The target is a DUF4375 domain-containing protein from Streptomycetaceae.

Target sequence: MSFRGYWVVMPVPVDVVADVAPVFTPLIDAQAAAGREGLERWRHESPGRPDVTELHDLAAPYLLDDHLDVLFGIWGTHEAAGTFLESSCRKGYPAVGLAHALRAERFLALPGWFGHFVLTPQEVRATLPAVQAALDLTPDQRSTVEQRLYDILDEVSEEDAAALLDDLVPVWRRAAATGQGLIGAQAVPC

Starting minibinder: SQKISSRALLRILVRVLKQLKAKGPPDGASSDEFRAKVRDNAREYLRKHYPGLDDIERVLGFR

Co-folded model of the target and the binder:
Amino acid sequence: MSFRGYWVVMPVPVDVVADVAPVFTPLIDAQAAAGREGLERWRHESPGRPDVTELHDLAAPYLLDDHLDVLFGIWGTHEAAGTFLESSCRKGYPAVGLAHALRAERFLALPGWFGHFVLTPQEVRATLPAVQAALDLTPDQRSTVEQRLYDILDEVSEEDAAALLDDLVPVWRRAAATGQGLIGAQAVPC
Amino acid sequence: SQKISSRALLRILVRVLKQLKAKGPPDGASSDEFRAKVRDNAREYLRKHYPGLDDIERVLGFR
Repeated sequence: MSFRGYWVVMPVPVDVVADVAPVFTPLIDAQAAAGREGLERWRHESPGRPDVTELHDLAAPYLLDDHLDVLFGIWGTHEAAGTFLESSCRKGYPAVGLAHALRAERFLALPGWFGHFVLTPQEVRATLPAVQAALDLTPDQRSTVEQRLYDILDEVSEEDAAALLDDLVPVWRRAAATGQGLIGAQAVPC
Repeated sequence: SQKISSRALLRILVRVLKQLKAKGPPDGASSDEFRAKVRDNAREYLRKHYPGLDDIERVLGFR
């Protein structure tokens, strides 16, 4: 049976962050604690040719599976008010794909756990420089990163692959400029 | 042939998810069984409201 993996990154008001953090942050922190050893293995192996199956397990794309109603309730309420990242891929997990393509050194500059994060407006501002640097690719680096995206997300279109590389920083910048927080989450709703 | 944007597709899935959550999952239902219900309801919605959409199964990720 096939599936469609999603990654959403949503600018939201600070009061939404405060409401969601008690639900999401403990799950993300618990996953990060449980995944510490696997993360170190991935970080060590990542410059070469890391094991994609282990990366999928490590990234925990189903982490928030019991809270999709909360997640998509936020999405439905706030998506018209801001620029969201809404990436999906048949038979793939876009956030895991980005991790694989960028390798650990660049990808681990992003906060949270493989695309799962709950950031206050202050944390959005604080993390923006590192996120910008992680996605600041020369043309040759971009070509290599794009090939890795196609390798792991073989159903992804050229447009959707480019969006993964190009759309994250604008979402962060918009949230920083407007005093918003960010909620990032992987989901498999069907 | 008709097309559907990624945002429109996600809004449909969210609508279906809300409807199924309101009914509550049956006792003993697995996550896979719940996802199958989401897929079935989304398929019916797309057939009704996007009759010109080619290959609904591929759009939803079934194929």

All structures and binding effects here are computed rather than measured, and may be mistaken.

What does L17W do in the binder's first helix, where leucine rests against the target's F72? It is predicted to improve binding greatly, and this becomes the working design. Tryptophan keeps F72, reaches the target's L68 and P189, and hydrogen-bonds to D69. Its broad ring probably covers more of this hydrophobic patch while offering an NH to the neighboring acid.

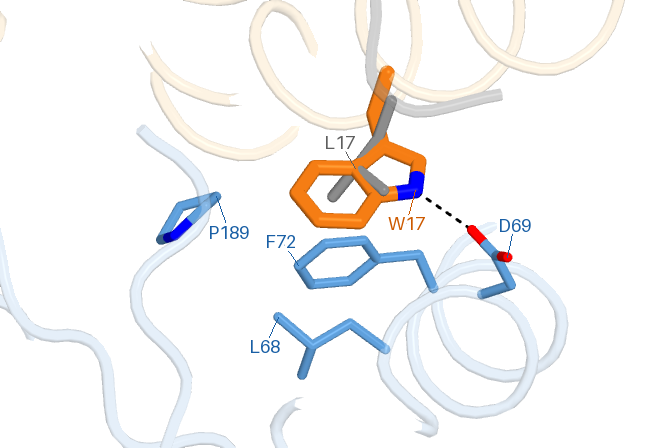
L17W beside target L68, D69, F72 and P189, with the old side chain gray, the new one orange and target residues blue. Each close-up shows one of several predicted models, with close polar atoms joined by dashes; the discussion ignores those that don't recur across predictions.

The binder's last residue, R63, hydrogen-bonds through its backbone to the target's R90, so what follows from R63E? The predicted effect is positive, and the substitution is kept. The backbone bond remains, and glutamate may simply be a better electrostatic neighbor for R90.

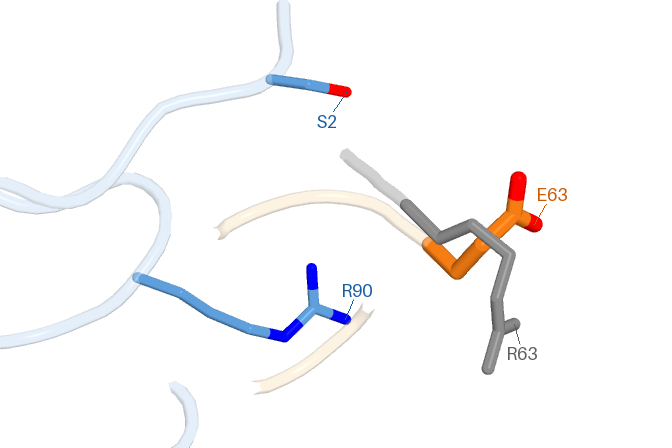
R63E with target S2 and R90.

Does P25A matter, in a binder loop where proline makes no lasting contact with the target? Predicted binding is essentially unchanged, and the working design keeps proline. Alanine finds no steady partner either, which probably explains the indifference.

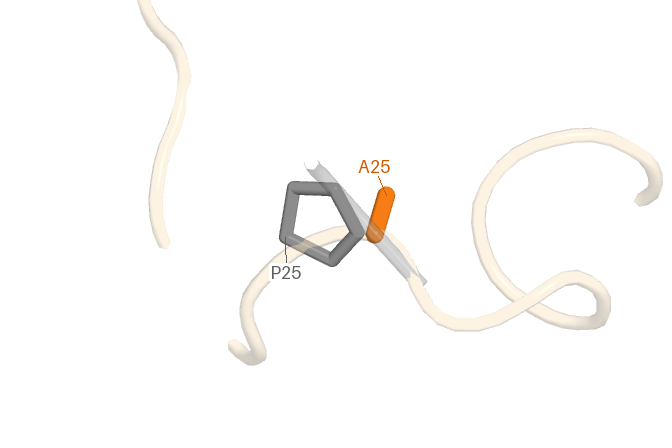
P25A, with no target residue close enough to draw.

In the second helix, R35 forms a salt bridge with the target's D65, hydrogen-bonds to the V188 backbone and lies against V188 and C190. How does R35Y fare? It is expected to reduce affinity and is dropped. Tyrosine touches target P189 and C190 but makes neither polar interaction, suggesting that packing alone cannot replace them.

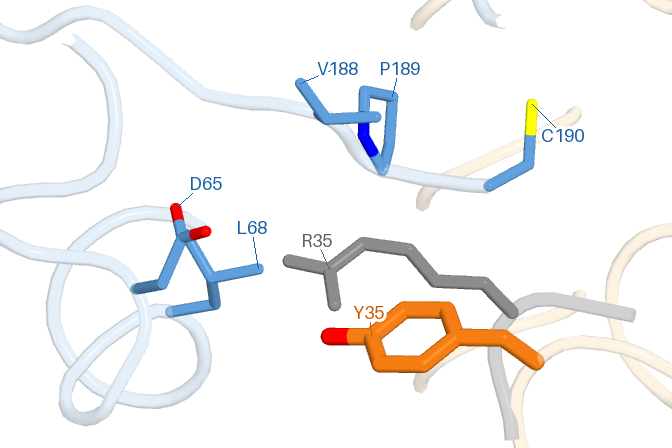
R35Y among target D65, V188, P189 and C190.

What about L10V, which shortens a first-helix leucine that touches the target's Y6 and W75 and has a backbone hydrogen bond with Y6? It is predicted to be tolerated, without gain, so leucine stays. Valine sits against target Y6 and S88; a smaller hydrophobic side chain apparently suffices, even without reaching W75.

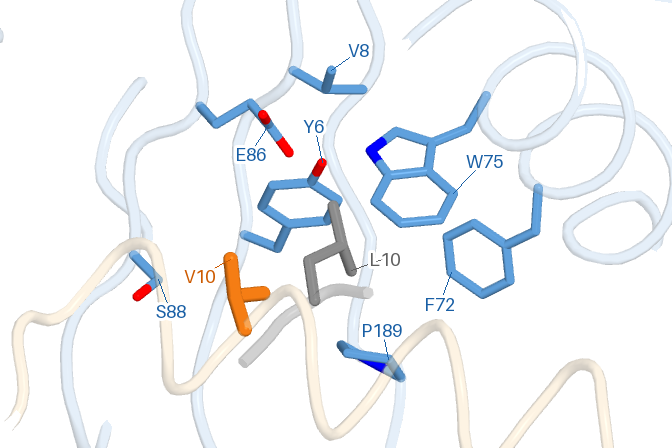
L10V with target Y6, W75 and S88.

In the binder's tail, F62 leans on the target's S2 and makes a backbone hydrogen bond to R90. What happens when F62A removes the ring? The substitution is predicted to stabilize the complex and joins the working design. The alanine backbone bonds to target S2, which binder R39 now also contacts. Less bulk may let the tail settle more comfortably.

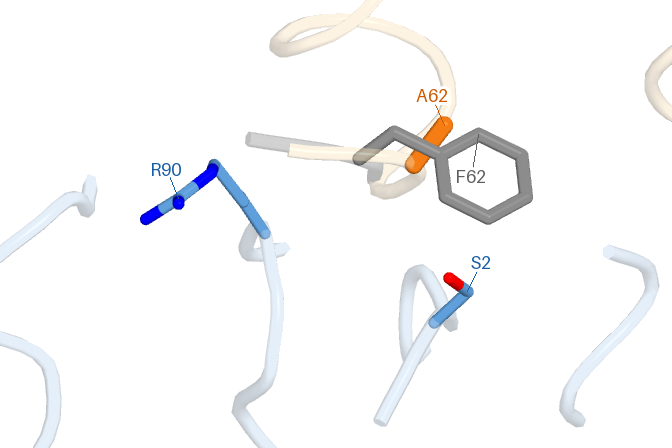
F62A near target S2 and R90.

How does L10Q, a polar replacement for the leucine against target Y6 and W75, compare? It is predicted to impair binding severely and is discarded. The binder can no longer be placed reliably, so there are no new contacts to describe. A plausible cause is the cost of stripping water from an amide to bury it among aromatic rings.

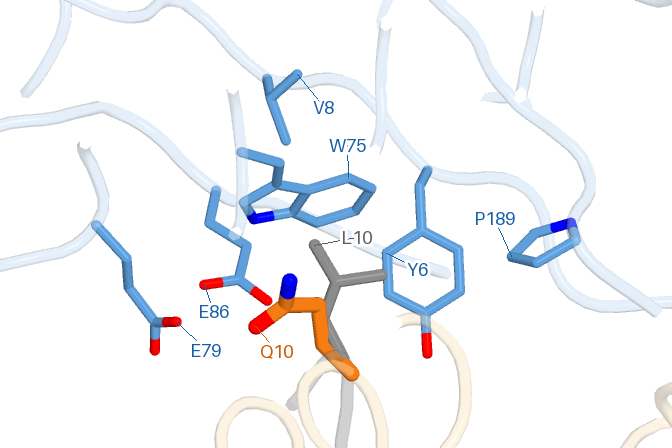
L10Q with target Y6, V8, W75 and E86.

And if L10Y puts a ring where that leucine meets the target's Y6 and W75? The predicted effect is negative, and leucine remains. Tyrosine keeps those contacts and adds target V8, F72 and P189. Touching more need not mean fitting better: the ring may crowd the site, and binder S6, L9 and R35 all lose some packing.

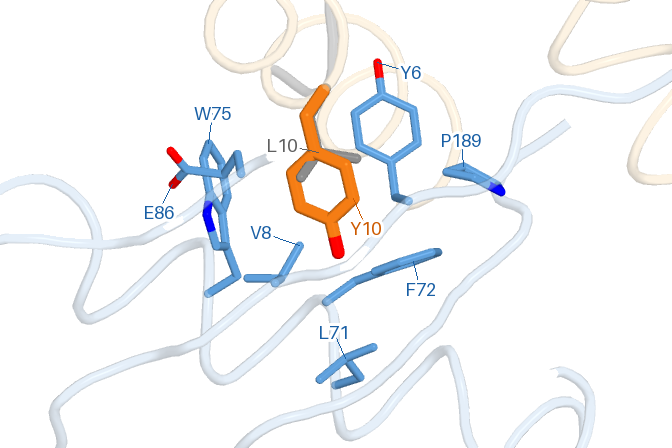
L10Y amid target Y6, V8, F72, W75 and P189.

G61 in the binder's tail pairs backbone to backbone with the target's F3. What does G61A change? The predicted effect is neutral, so glycine is retained. Alanine nestles against target S2, F3 and R4 but lacks the hydrogen bond, and the gain and loss may cancel.

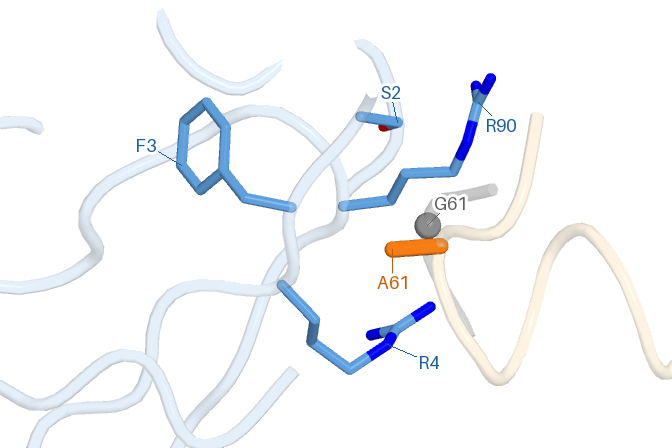
G61A beside target S2, F3 and R4.

What comes of L10F, which replaces the leucine against target Y6 and W75 with a ring lacking tyrosine's hydroxyl? It is predicted to destabilize the complex and is set aside. Phenylalanine additionally reaches target V8 and F72, much as tyrosine does. Since both rings fare worse while valine is tolerated, bulk is a likelier problem than the hydroxyl.

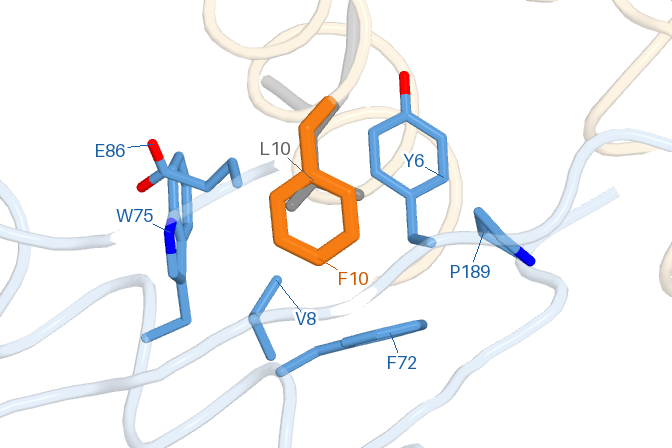
L10F amid target Y6, V8, F72 and W75.

R58, in the third helix, forms a salt bridge with the target's E155 but also lies against the like-charged R90. Which way does R58A tip the balance? It is predicted to be damaging, and arginine stays. Alanine still touches R90 and gains a backbone hydrogen bond to target R4, but the lost salt bridge seems to outweigh any relief from repulsion.

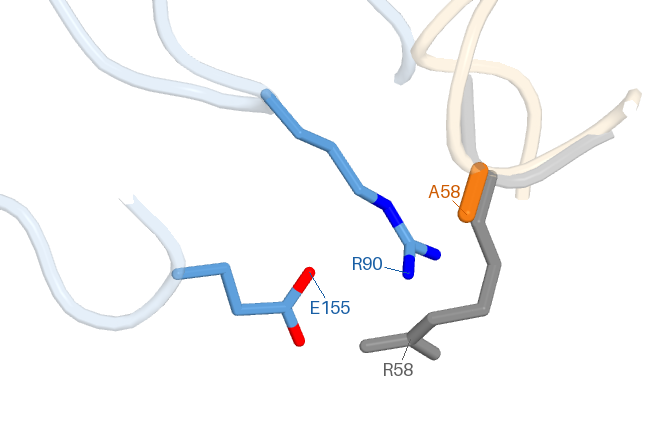
R58A with target R90 and E155.

What does P26I+F34L+E63R do, given that loop residue P26 and second-helix F34 have no steady target partners, while the E63 backbone bonds to the target's R90? The combination is expected to enhance affinity and becomes the working design. L34 fits against target L68, D69 and F72, I26 just grazes D69, and the R63 backbone bonds to S2 and R90. The new packing of L34 is a plausible contributor, but no substitution can be credited separately. In particular, this does not show that arginine beats glutamate at position 63, where the earlier single change favors glutamate.

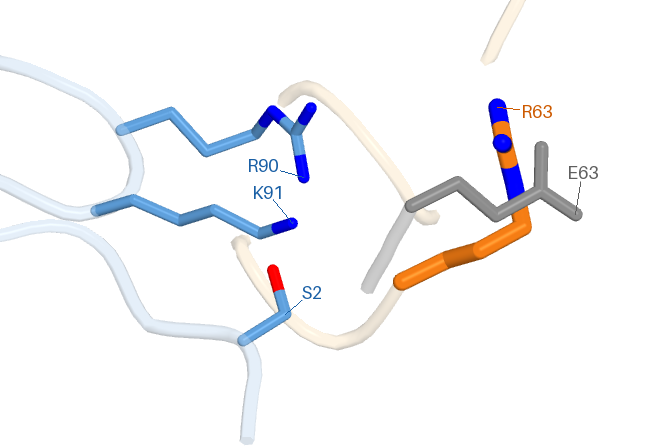
E63R with target S2, R90 and K91.

Binder S6 touches the target's Y6 and hydrogen-bonds to Y6, S88 and D160; R35 holds target D65 and V188; and the R63 backbone bonds to S2 and R90. How does S6N+R35M+R63A fare? The predicted effect is strongly negative, and the design is dropped. N6 keeps target S88 and D160 but trades Y6 for E86. M35 touches V188 and C190 without arginine's polar bonds, and A63 hardly reaches its partners. The losses at position 35 echo R35Y, though any of the three substitutions could contribute.

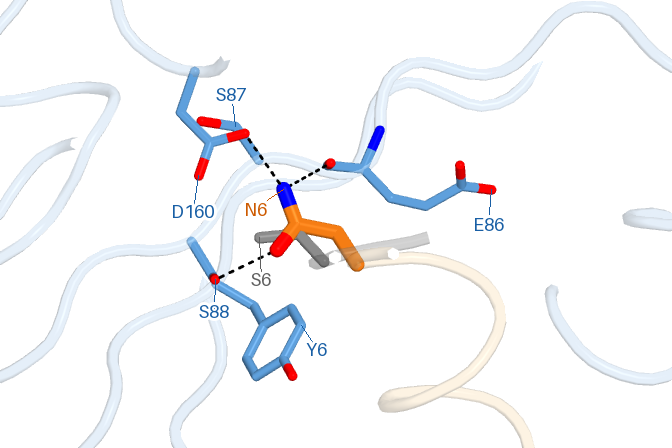
S6N with target Y6, E86, S88 and D160.

What about L13D+V38M+R58S, where L13 lies against the target's F72, P189 and C190, V38 touches F72, and R58 pairs with E155? It is expected to reduce affinity sharply and is not kept. No dependable bound arrangement emerges. Placing an acid on a hydrophobic patch is probably costly, as is removing the R58 salt bridge, but the individual effects cannot be separated.

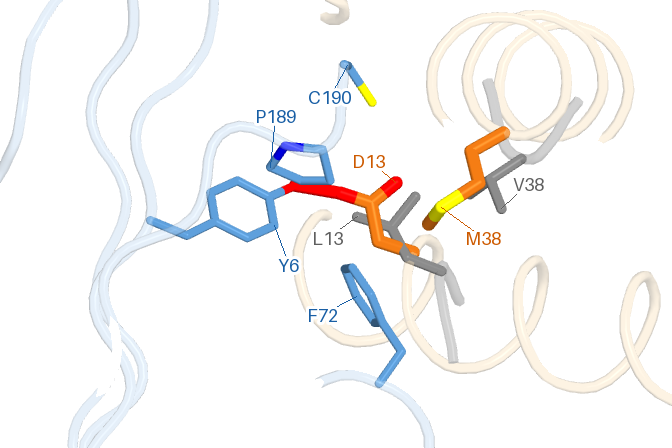
L13D and V38M near target Y6, F72, P189 and C190.

In the first helix, R7 forms a salt bridge with the target's E86 and hydrogen-bonds to the F84 backbone. What is the effect of R7H? It is predicted to be tolerated but brings no advantage, so arginine remains. Histidine hydrogen-bonds to target E86 and the E79 backbone and touches A81 and F84, which may compensate for the salt bridge.

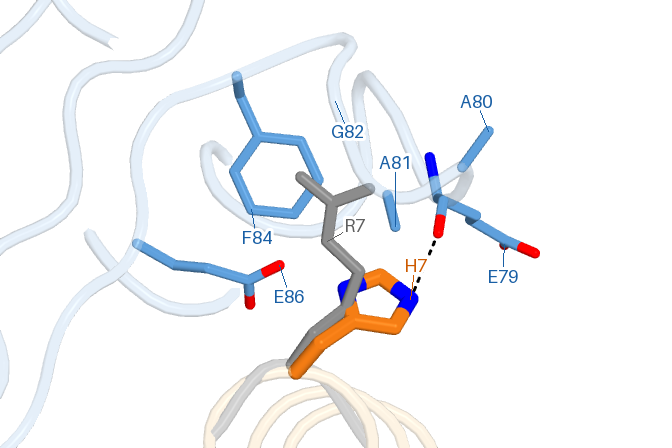
R7H among target E79, A81, F84 and E86.

Does K21R make a difference where a first-helix lysine forms a salt bridge with the target's D69? Expected affinity stays about level, and lysine is kept. Arginine makes no persistent target contact, suggesting that this salt bridge contributes little.

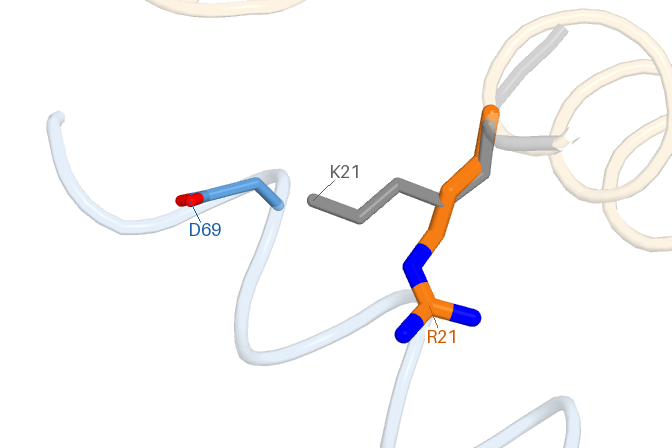
K21R beside target D69.

R11, also in the first helix, only brushes the target's E79 in the working design. What happens with R11Y? It is predicted to be highly damaging and is rejected. Tyrosine rests against target W75 and E79, contacts that do not themselves explain the result. Elsewhere, binder L13 loses target F72 and binder W17 loses D69, so the ring may shift the helix; losing a positive charge near E79 could also matter.

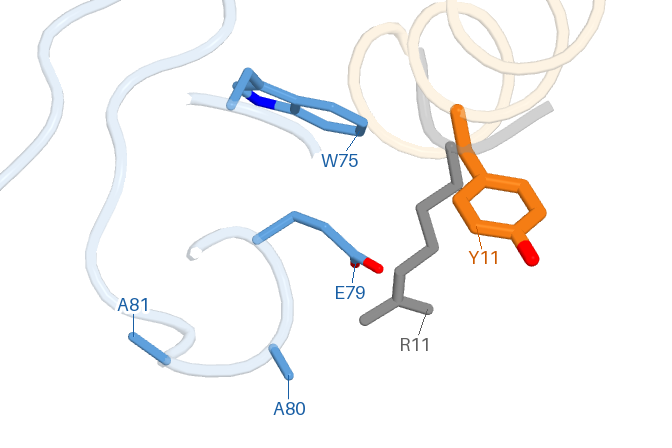
R11Y with target W75 and E79.

The best design overall is therefore the one reached with P26I+F34L+E63R. It differs from the start by L17W+P26I+F34L+F62A, with position 63 back to arginine, and is predicted to bind far better, through a confidently modelled interface.

Final sequence: SQKISSRALLRILVRVWKQLKAKGPIDGASSDELRAKVRDNAREYLRKHYPGLDDIERVLGAR

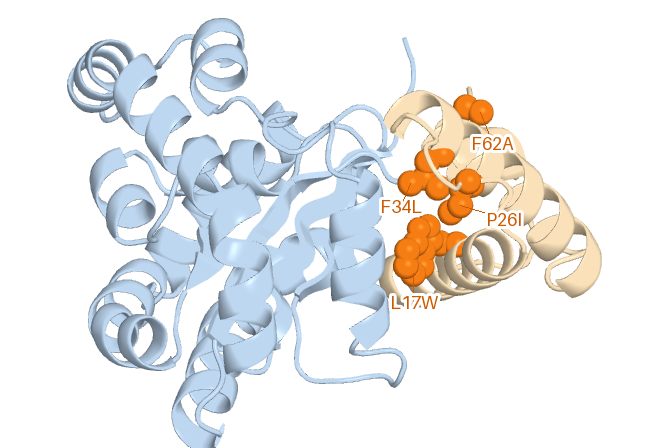
The final complex, with the target pale blue, the binder pale orange and side chains that differ from the start as orange spheres.

The predictions favor a binder that covers the target's Y6, L68, F72 and W75 with hydrophobic side chains, supplied here by L10, L13, V14, W17, L34 and V38. Size must suit each site: position 17 rewards a large tryptophan that can also hydrogen-bond to target D69, whereas position 10 prefers leucine or valine. Around this core, they favor arginines at 35 and 58, paired with target D65 and E155, and a small residue at 62 in a tail that binds mainly through its backbone. Positions 7, 21, 25 and 61 accept the alternatives tried. The predictions argue against glutamine or aromatic rings at 10, tyrosine at 11, and giving up the salt bridges at 35 and 58; an acid at 13 is also suspect, though it is tested only in combination.